The target was glutathione-specific gamma-glutamylcyclotransferase.

Target sequence: MTKKIFGYGSLMNLQSLKKTVPDAKSIFPALLKNYIRVFETESSTRLSKQNTSICVLNIRENQNAFVNGICFEVSENFFNDLLKREGAYELKEITITSLITEKDFSAFVFVDKFNKNQEFLFDDPAQMDYLQICIDGAKDFGEDFYQMFLETTFIDDCKLKDVCELKGML

Starting minibinder sequence: MSRLERLRAAFDRLLDAAEAARGDPEEFHRRAAEVAGEDPDAGKQAVSILLEQLPDELRERYGVTLEQILAD

A model of the two together, with the target as the first chain:
């Protein structure tokens, strides 16, 4: 039995994804409507230089917003490893739209309900490494996909694109 | 080339292969296997996309062939 997963953060980075799901397959770019992508979740595994959790990506329902990402299949053999990687997140069934064909599909997405008050740690190396993993994942799918990632992702209610330009982070 | 550009190119070539095969599954297999082989990363992803996202009539005609290519 396999599951379709929509990845919107570090799971978009195929090098990172394959560390957990080495045989991930049926990979395609997709859009999730009526959600907004935000840096707000306390990482269960990634630590700052001060030994506190860094801030990782989450999504929330939001009308007239959307999130780009990738869809992939996880085999039964690696599904538990993916659950461990995604720690405090819960699976939610959603509908995605293929960016290749515009056809809709049912998939699962990881959503955090409980650890949503984490601050983005500017100037922390582990925080910037996480951001770079997401950015590299998006860039691998092309410039337009990467620009959409920057324009649909938020830190403290500001677009990531604007934050990155202001702070010289890209 | 970006992954998306490679995926779109491979997907378009598979649609061209389906048109060129004119309903012949063996001719389609030959052409589609070539697409999958030339860029194994993007080509096999495009085959998976075509198999999962095909209109029903094309899936009935070519679905078994696409599954065979993915099994390789």
């Amino acid at each position: 039995m396999t599951k379709k997963i929509f990845g919107y953060g570090s799971l978009m980075n195929l090098q990172s994804l394959k560390k957990t799901v080495p045989d991930a397959k049926s990979i395609f770019p997709a859009l999730l409507k009526n959600y907004i992508r935000v840096f707000e979740t306390e990482s269960s595994t990634r630590l700052s230089k001060q030994n506190t959790s860094i801030c990782v990506l989450n999504i929330r329902e939001n009308q007239n917003a959307f999130v780009n990402g990738i869809c992939f299949e996880v085999s039964e053999n690696f599904f538990n490893d993916l659950l461990k990687r995604e720690g405090a997140y819960e699976l939610k069934e959603i509908t995605i739209t293929s960016l290749i064909t515009e056809k809709d599909f049912s998939a699962f997405v990881f959503v955090d309900k409980f650890n949503k008050n984490q601050e983005f740690l500017f100037d922390d190396p582990a925080q910037m490494d996480y951001l770079q993993i997401c950015i590299d994942g998006a860039k691998d799918f092309g410039e337009d996909f990467y620009q959409m990632f920057l324009e649909t992702t938020f830190i403290d209610d500001c677009k990531l694109k604007d934050v990155c330009e202001l702070k010289g982070m890209l | 080339m970006s992954r998306l550009e490679r995926l779109r190119a491979a997907f378009d070539r598979l649609l061209d292969a389906a048109e060129a095969a004119r309903g012949d599954p063996e001719e389609f297999h030959r052409r589609a296997a070539e697409v999958a082989g030339e860029d194994p990363d993007a080509g096999k992803q495009a085959v998976s996309i075509l198999l999962e996202q095909l209109p029903d009539e094309l899936r009935e005609r070519y679905g078994v062939t696409l599954e065979q290519i993915l099994a390789d």

All structures and binding effects described here came from computation, and none was measured.

The first candidate combined Q45W and Q53W and was predicted to bind more weakly than the starting design. On the binder's third helix, Gln45 had rested against the target's Ile27, while Gln53 had hydrogen-bonded to the target's Ser98 and Thr101 and lain against Phe105. The mutant could not be placed reliably on the target. Tryptophan is much bulkier than glutamine and may have disrupted that polar fit, but the starting design remained the incumbent without either mutation being singled out.

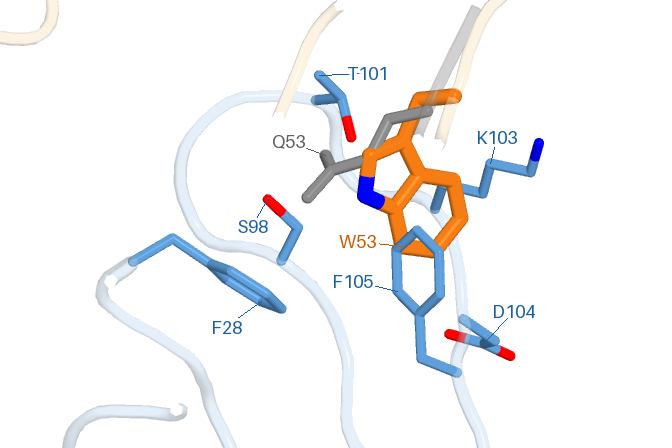
Q53W near the target's Ser98, Thr101 and Phe105, with the old side chain in gray, the new one in orange and target residues in blue. The close-ups each come from a single predicted structure, whose polar contacts are dashed; a bond that most other predictions lack is treated as absent in the text.

E52N, L54G and P55S together brought a large predicted gain. The binder's Glu52, on the third helix, had formed a salt bridge with the target's Lys4 but also sat near the like-charged Glu73. Neutral Asn52 gave up both interactions and kept a hydrogen bond to the target's Ser26. In the following loop, the binder's Gly54 and Ser55 only grazed the target's Lys103, and the binder's Arg59 no longer lay near that positive charge. On the first helix, the binder's Leu4 gained a backbone hydrogen bond to the target's Phe141, and Leu7 reached the target's Pro29. Relief of repulsion and a more pliable loop may both have contributed, and this design became the incumbent.

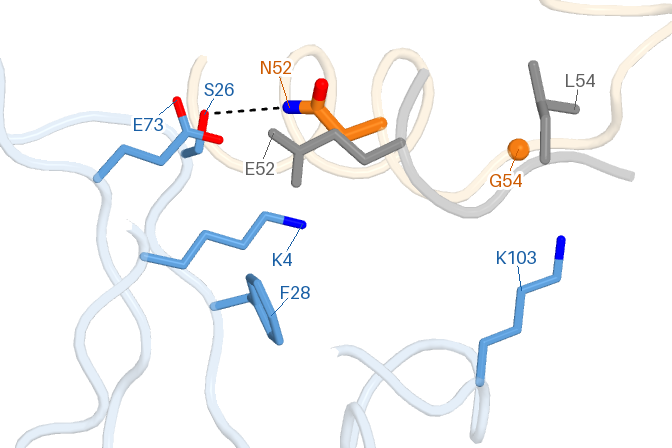
E52N and L54G with the target's Lys4, Ser26, Glu73 and Lys103.

With S2D, L7I and R22G, predicted affinity fell sharply. Near the binder's N-terminus, Ser2 had brushed the target's residues 140 to 142, and Asp2 settled against Gly142. The branched Ile7 touched the target's Ile100 in place of Pro29, while binder position 22 stayed out of contact. The binder's Arg3 also lost the target's Leu14, and its Ser48 lost a hydrogen bond to the target's Ser26. The first helix may have been seated less well, and the mutations were dropped.

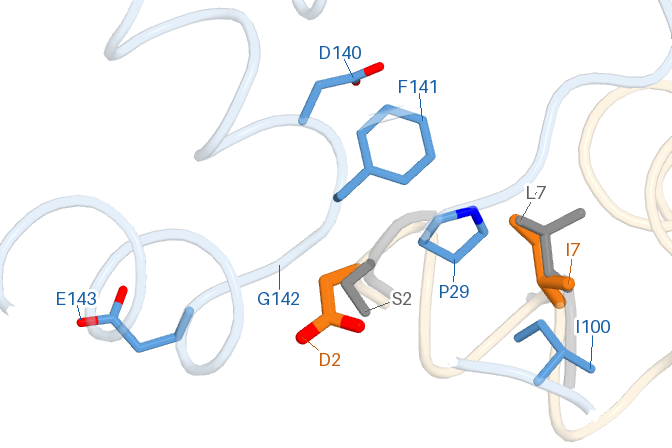
S2D and L7I with the target's Pro29, Ile100, Phe141 and Gly142.

S2D, this time with R3K and A42V, was predicted to improve binding. The binder's Asp2 now hydrogen-bonded to the backbone of the target's Glu143 and Asp144, at the start of a helix. Aspartate suits such sites because its carboxylate can accept bonds from exposed backbone NH groups, which may have outweighed having Asp2 and the binder's Glu5 near the negative side chain of Asp144.

The binder's Lys3 gave up arginine's salt bridge to the target's Asp140 and its contact with Leu14, but bonded to the Asp140 backbone and still lay against Phe141. Its neighbor Leu4 traded its backbone bond for contact with the target's Pro29, and Leu7 added the target's Ile100. The binder's Val42 made no lasting contact, and Ser48 again lost its hydrogen bond. All three mutations entered the incumbent.

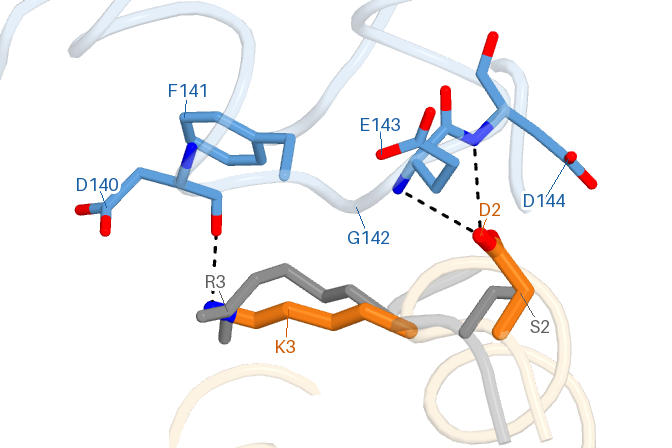
R3K and S2D beside the target's Asp140, Phe141, Glu143 and Asp144.

Predicted affinity rose when Q45Y and V64E were added. In the incumbent, the binder's Gln45 had hydrogen-bonded to the backbone of the target's Ile27, whereas Tyr45 lay against both Ile27 and Phe141. A broad aromatic ring spanning these nonpolar side chains was the likelier source of the gain, since position 64, on the binder's fourth helix, had no lasting contact before or after. Both mutations were carried forward.

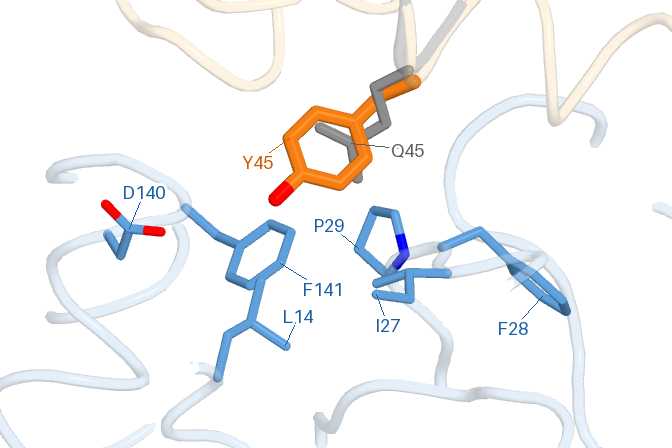
Q45Y with the target's Ile27 and Phe141.

The next candidate, carrying D2N, K3R and S55P, was expected to hurt binding badly, and the incumbent stood. No dependable bound arrangement emerged. The binder's Asn2 lacked the charge that had suited the backbone of the target's Glu143 and Asp144, Arg3 altered the side chain beside the target's Phe141, and Pro55 would have stiffened the binder's loop. Any of these could have mattered.

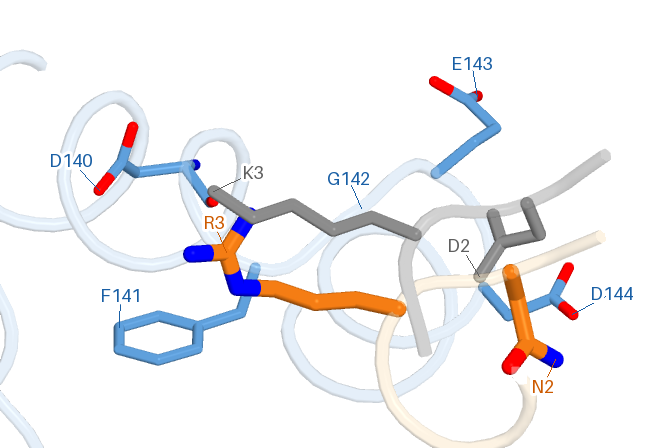
K3R and D2N near the target's Asp140, Phe141, Glu143 and Asp144.

K3R paired with S48G gave a large predicted loss and was set aside. The binder's Arg3 kept the bond to the backbone of the target's Asp140 and even restored the salt bridge. However, the binder's Tyr45 lost the target's Phe141, and its Arg59 again approached the target's Lys103. Gly48 gave up serine's faint contacts with the target's Ser26 and Ile27 and may have loosened the binder's third helix. An added salt bridge was thus no guarantee of a better design.

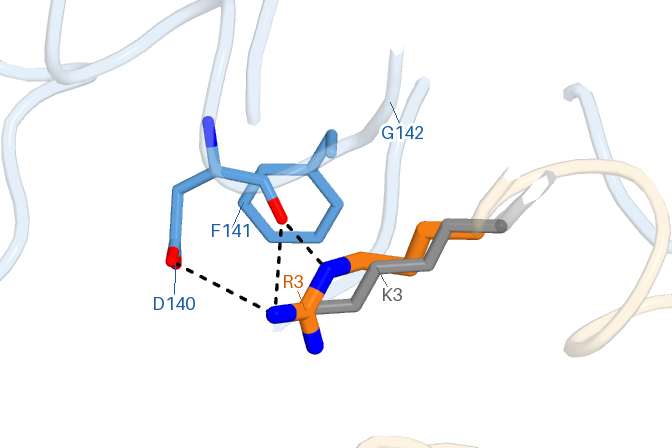
K3R with the target's Asp140, Phe141 and Gly142.

A candidate with D2S, Y45Q and Q68E was predicted to bind far more weakly. The binder's Ser2 merely grazed the target's Gly142, without aspartate's backbone bonds, and Gln45 held neither the target's Ile27 nor Phe141. Binder position 68 made no lasting contact in either form. The loss probably reflected the two reversions, and the incumbent kept Asp2 and Tyr45.

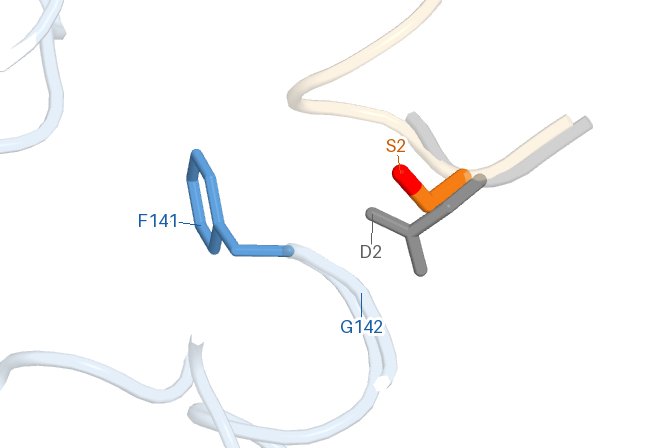
D2S beside the target's Phe141 and Gly142.

A10I, I49L and Q53E were predicted to impair binding severely, although the contacts changed little. The binder's Ile10 stayed clear of the target, and Leu49 kept isoleucine's contacts with the target's Phe28 and Ile100 while adding Thr101. The binder's Glu53 preserved glutamine's hydrogen bonds to the target's Ser98 and Thr101 and a backbone bond with Lys103, but lost Phe105. Partly burying a charge may have been costly, though the contacts did not account for so large a drop. None of the three was retained.

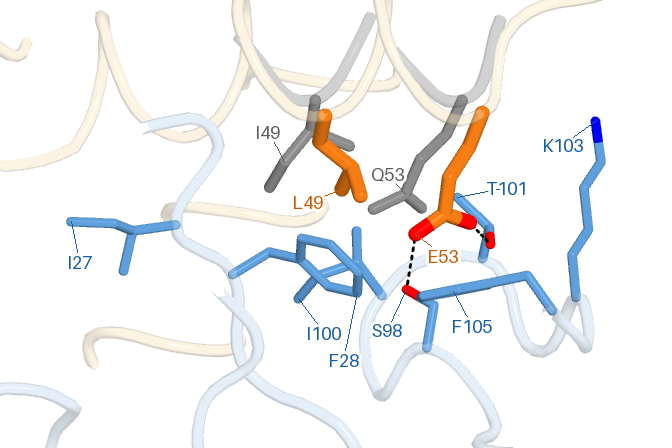
Q53E and I49L among the target's Phe28, Ser98, Ile100, Thr101 and Phe105.

Predicted affinity dropped steeply with L7Q and F11E, which were also discarded. Along the binder's first helix, Leu7 had covered the target's Pro29 and Ile100, and Phe11 had covered Ile100 and Thr101. The mutant's position on the target was uncertain. Polar and charged groups are costly to strip of water, so they were probably poor partners for this largely nonpolar patch.

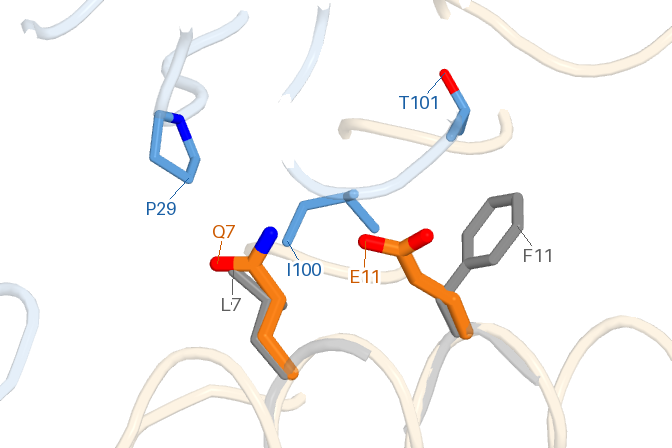
L7Q and F11E near the target's Pro29, Ile100 and Thr101.

L4R, Y45E and Q53L produced a large predicted loss, with no trustworthy model of the complex. Charges replaced the binder side chains that had met the target's nonpolar Pro29, Ile27 and Phe141. Conversely, the binder's Leu53 had no side-chain group to bond with the target's Ser98 and Thr101. Each mutation was a plausible chemical mismatch, and the incumbent was unchanged.

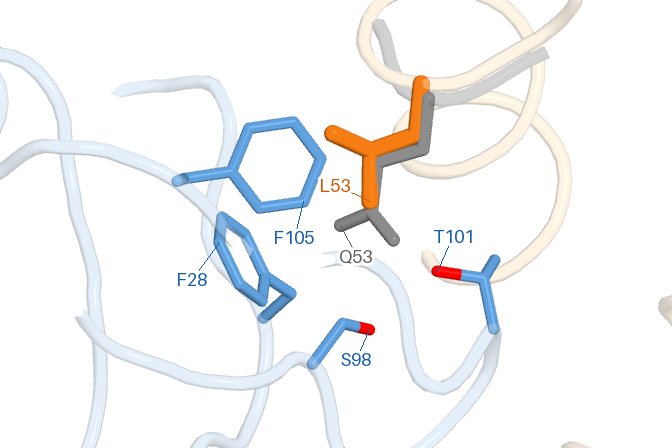
Q53L near the target's Phe28, Ser98, Thr101 and Phe105.

The combination of D2N, L4R and F11H was expected to hurt greatly and was not adopted. Its binding mode was unresolved, leaving only inference. The binder had lost the carboxylate facing the target's Glu143 and Asp144 backbone, gained a charge where Leu4 had met the target's Pro29, and acquired a more polar ring at the position facing the target's Ile100.

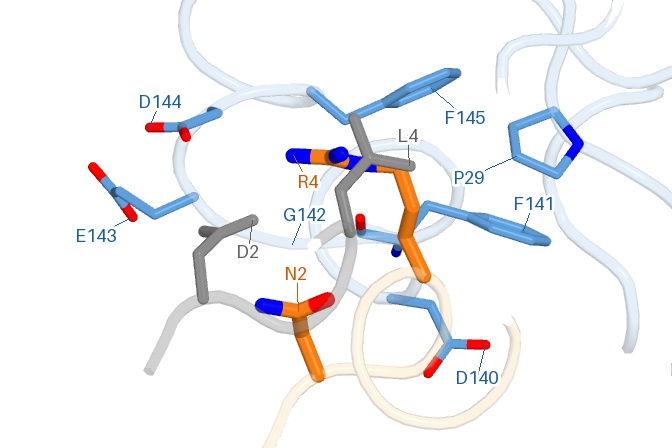
L4R and D2N with the target's Pro29, Phe141, Glu143 and Asp144.

With D2S, L4Y and Q53E, the binder was predicted to bind much more weakly than the incumbent, which stayed in place. Ser2 and Glu53 had each appeared in an earlier weakened candidate, and the larger Tyr4 may have fitted poorly against the target's Pro29. Without a reliable complex, their effects could not be separated.

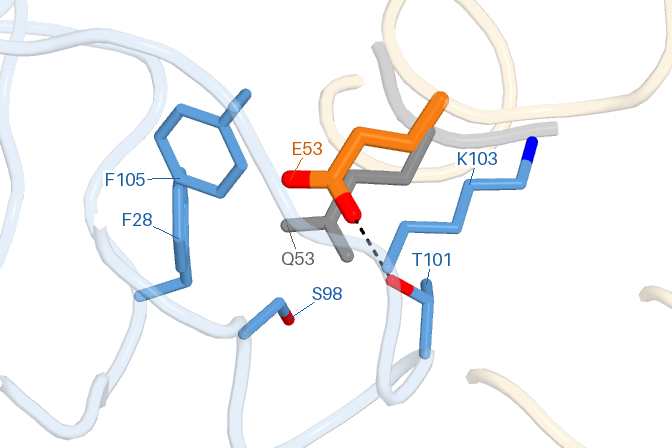
Q53E with the target's Ser98, Thr101, Lys103 and Phe105.

K3R and Q53L were predicted to impair binding heavily and were rejected. The mutant found no well-defined placement. Arginine at binder position 3 had been compatible with the target's Asp140 site in earlier designs, so suspicion fell more on Leu53, which would have left the hydroxyls of the target's Ser98 and Thr101 without their glutamine partner.

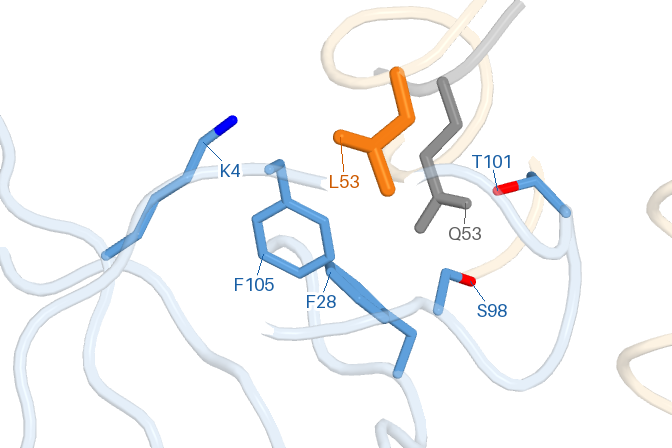
Q53L beside the target's Ser98, Thr101 and Phe105.

For K3H, F11L and Q53I, predicted affinity fell far below the incumbent's, and the bound geometry was uncertain. The binder's His3 was shorter than the lysine that had met the target's Asp140 and Phe141, and Leu11 offered less surface to the target's Ile100 and Thr101. Like leucine, isoleucine at binder position 53 could not reproduce the amide's hydrogen bonds. These possible costs could not be ranked, and no mutation was kept.

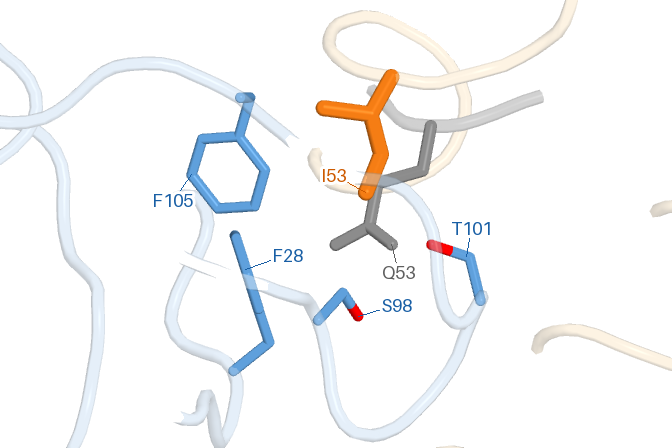
Q53I with the target's Phe28, Ser98, Thr101 and Phe105.

D2N, K3L and S48L led to a large predicted loss and went no further. The binder's N-terminal region lost both charged side chains beside the target's 140 to 144 segment, while Leu48 added bulk where serine had only skimmed the target's Ser26 and Ile27. Weaker anchoring or crowding was conceivable, but no convincing complex was available to show either.

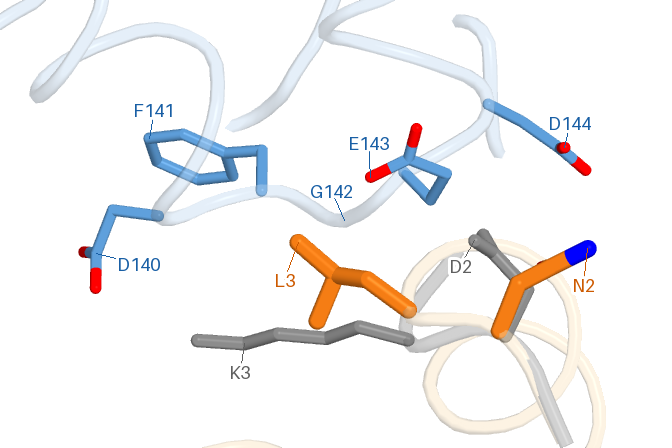
D2N and K3L near the target's Asp140, Phe141, Glu143 and Asp144.

A candidate bearing F11H, Y45L and N52S was predicted to bind far more weakly, leaving the incumbent in place. The binder's His11 still touched the target's Ile100 and Thr101, though with a more polar ring. Its Leu45 kept the target's Ile27 but fell short of Phe141, and the shorter Ser52 lost the hydrogen bond to the target's Ser26. Both reach and polarity may have mattered.

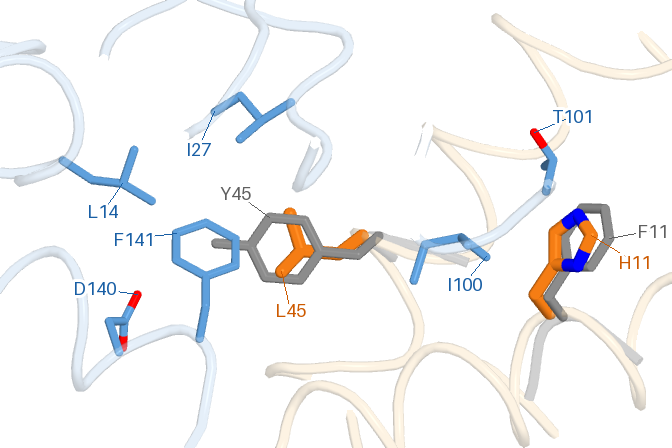
Y45L and F11H with the target's Ile27, Ile100, Thr101 and Phe141.

L7F and N52L were expected to hurt binding considerably and were not kept. The binder's Phe7 held the target's Ile100 but exchanged Pro29 for Phe141, while Tyr45 lost Phe141, suggesting that the two binder rings competed for it. The binder's Leu52 touched the target's Phe28 in place of bonding to Ser26. The new nonpolar contacts apparently did not repay what was lost.

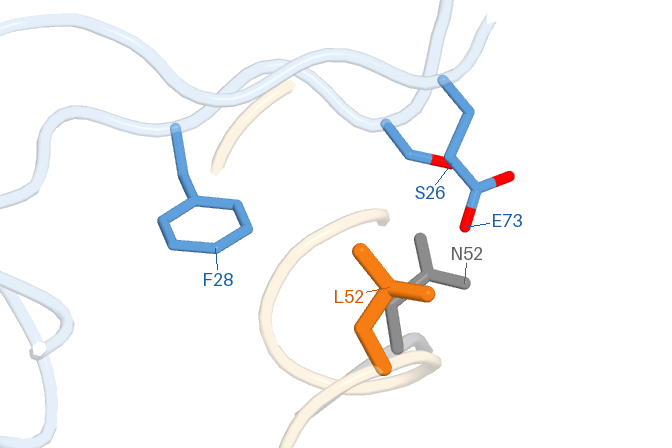
N52L with the target's Ser26, Phe28 and Glu73.

The best design overall was therefore the incumbent established by Q45Y and V64E, which also carried S2D, R3K, A42V, E52N, L54G and P55S. It was predicted to bind far more tightly than the starting design, with a confidently modelled interface.

Final sequence: MDKLERLRAAFDRLLDAAEAARGDPEEFHRRAAEVAGEDPDVGKYAVSILLNQGSDELRERYGETLEQILAD

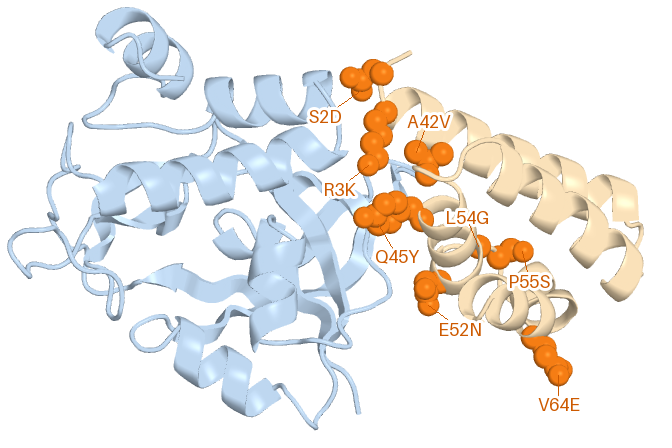
The whole final complex, with the target in pale blue, the binder in pale orange and side chains that differ from the start as orange spheres.

Because mutations were always made in groups, the preferences at single positions remained inferences. The predictions favored a nonpolar core, with the binder's Leu4, Leu7, Phe11 and Ile49 covering the target's Phe28, Pro29, Ile100 and Thr101, and an aromatic Tyr45 spanning the target's Ile27 and Phe141. Around it they favored polar groups matched to specific partners: the binder's Asp2 for the backbone of the target's Glu143 and Asp144, Lys3 for the Asp140 backbone, Asn52 for Ser26, and Gln53 for Ser98 and Thr101. The binder's Arg8, never varied, bonded to the backbone of the target's Leu99, and small residues at binder positions 54 and 55 accompanied the largest predicted gain.

The predictions disfavored polar or charged side chains in that core, extra bulk at binder position 7, and the loss of the carboxylate at position 2, the ring at 45 or the neutral amides at 52 and 53.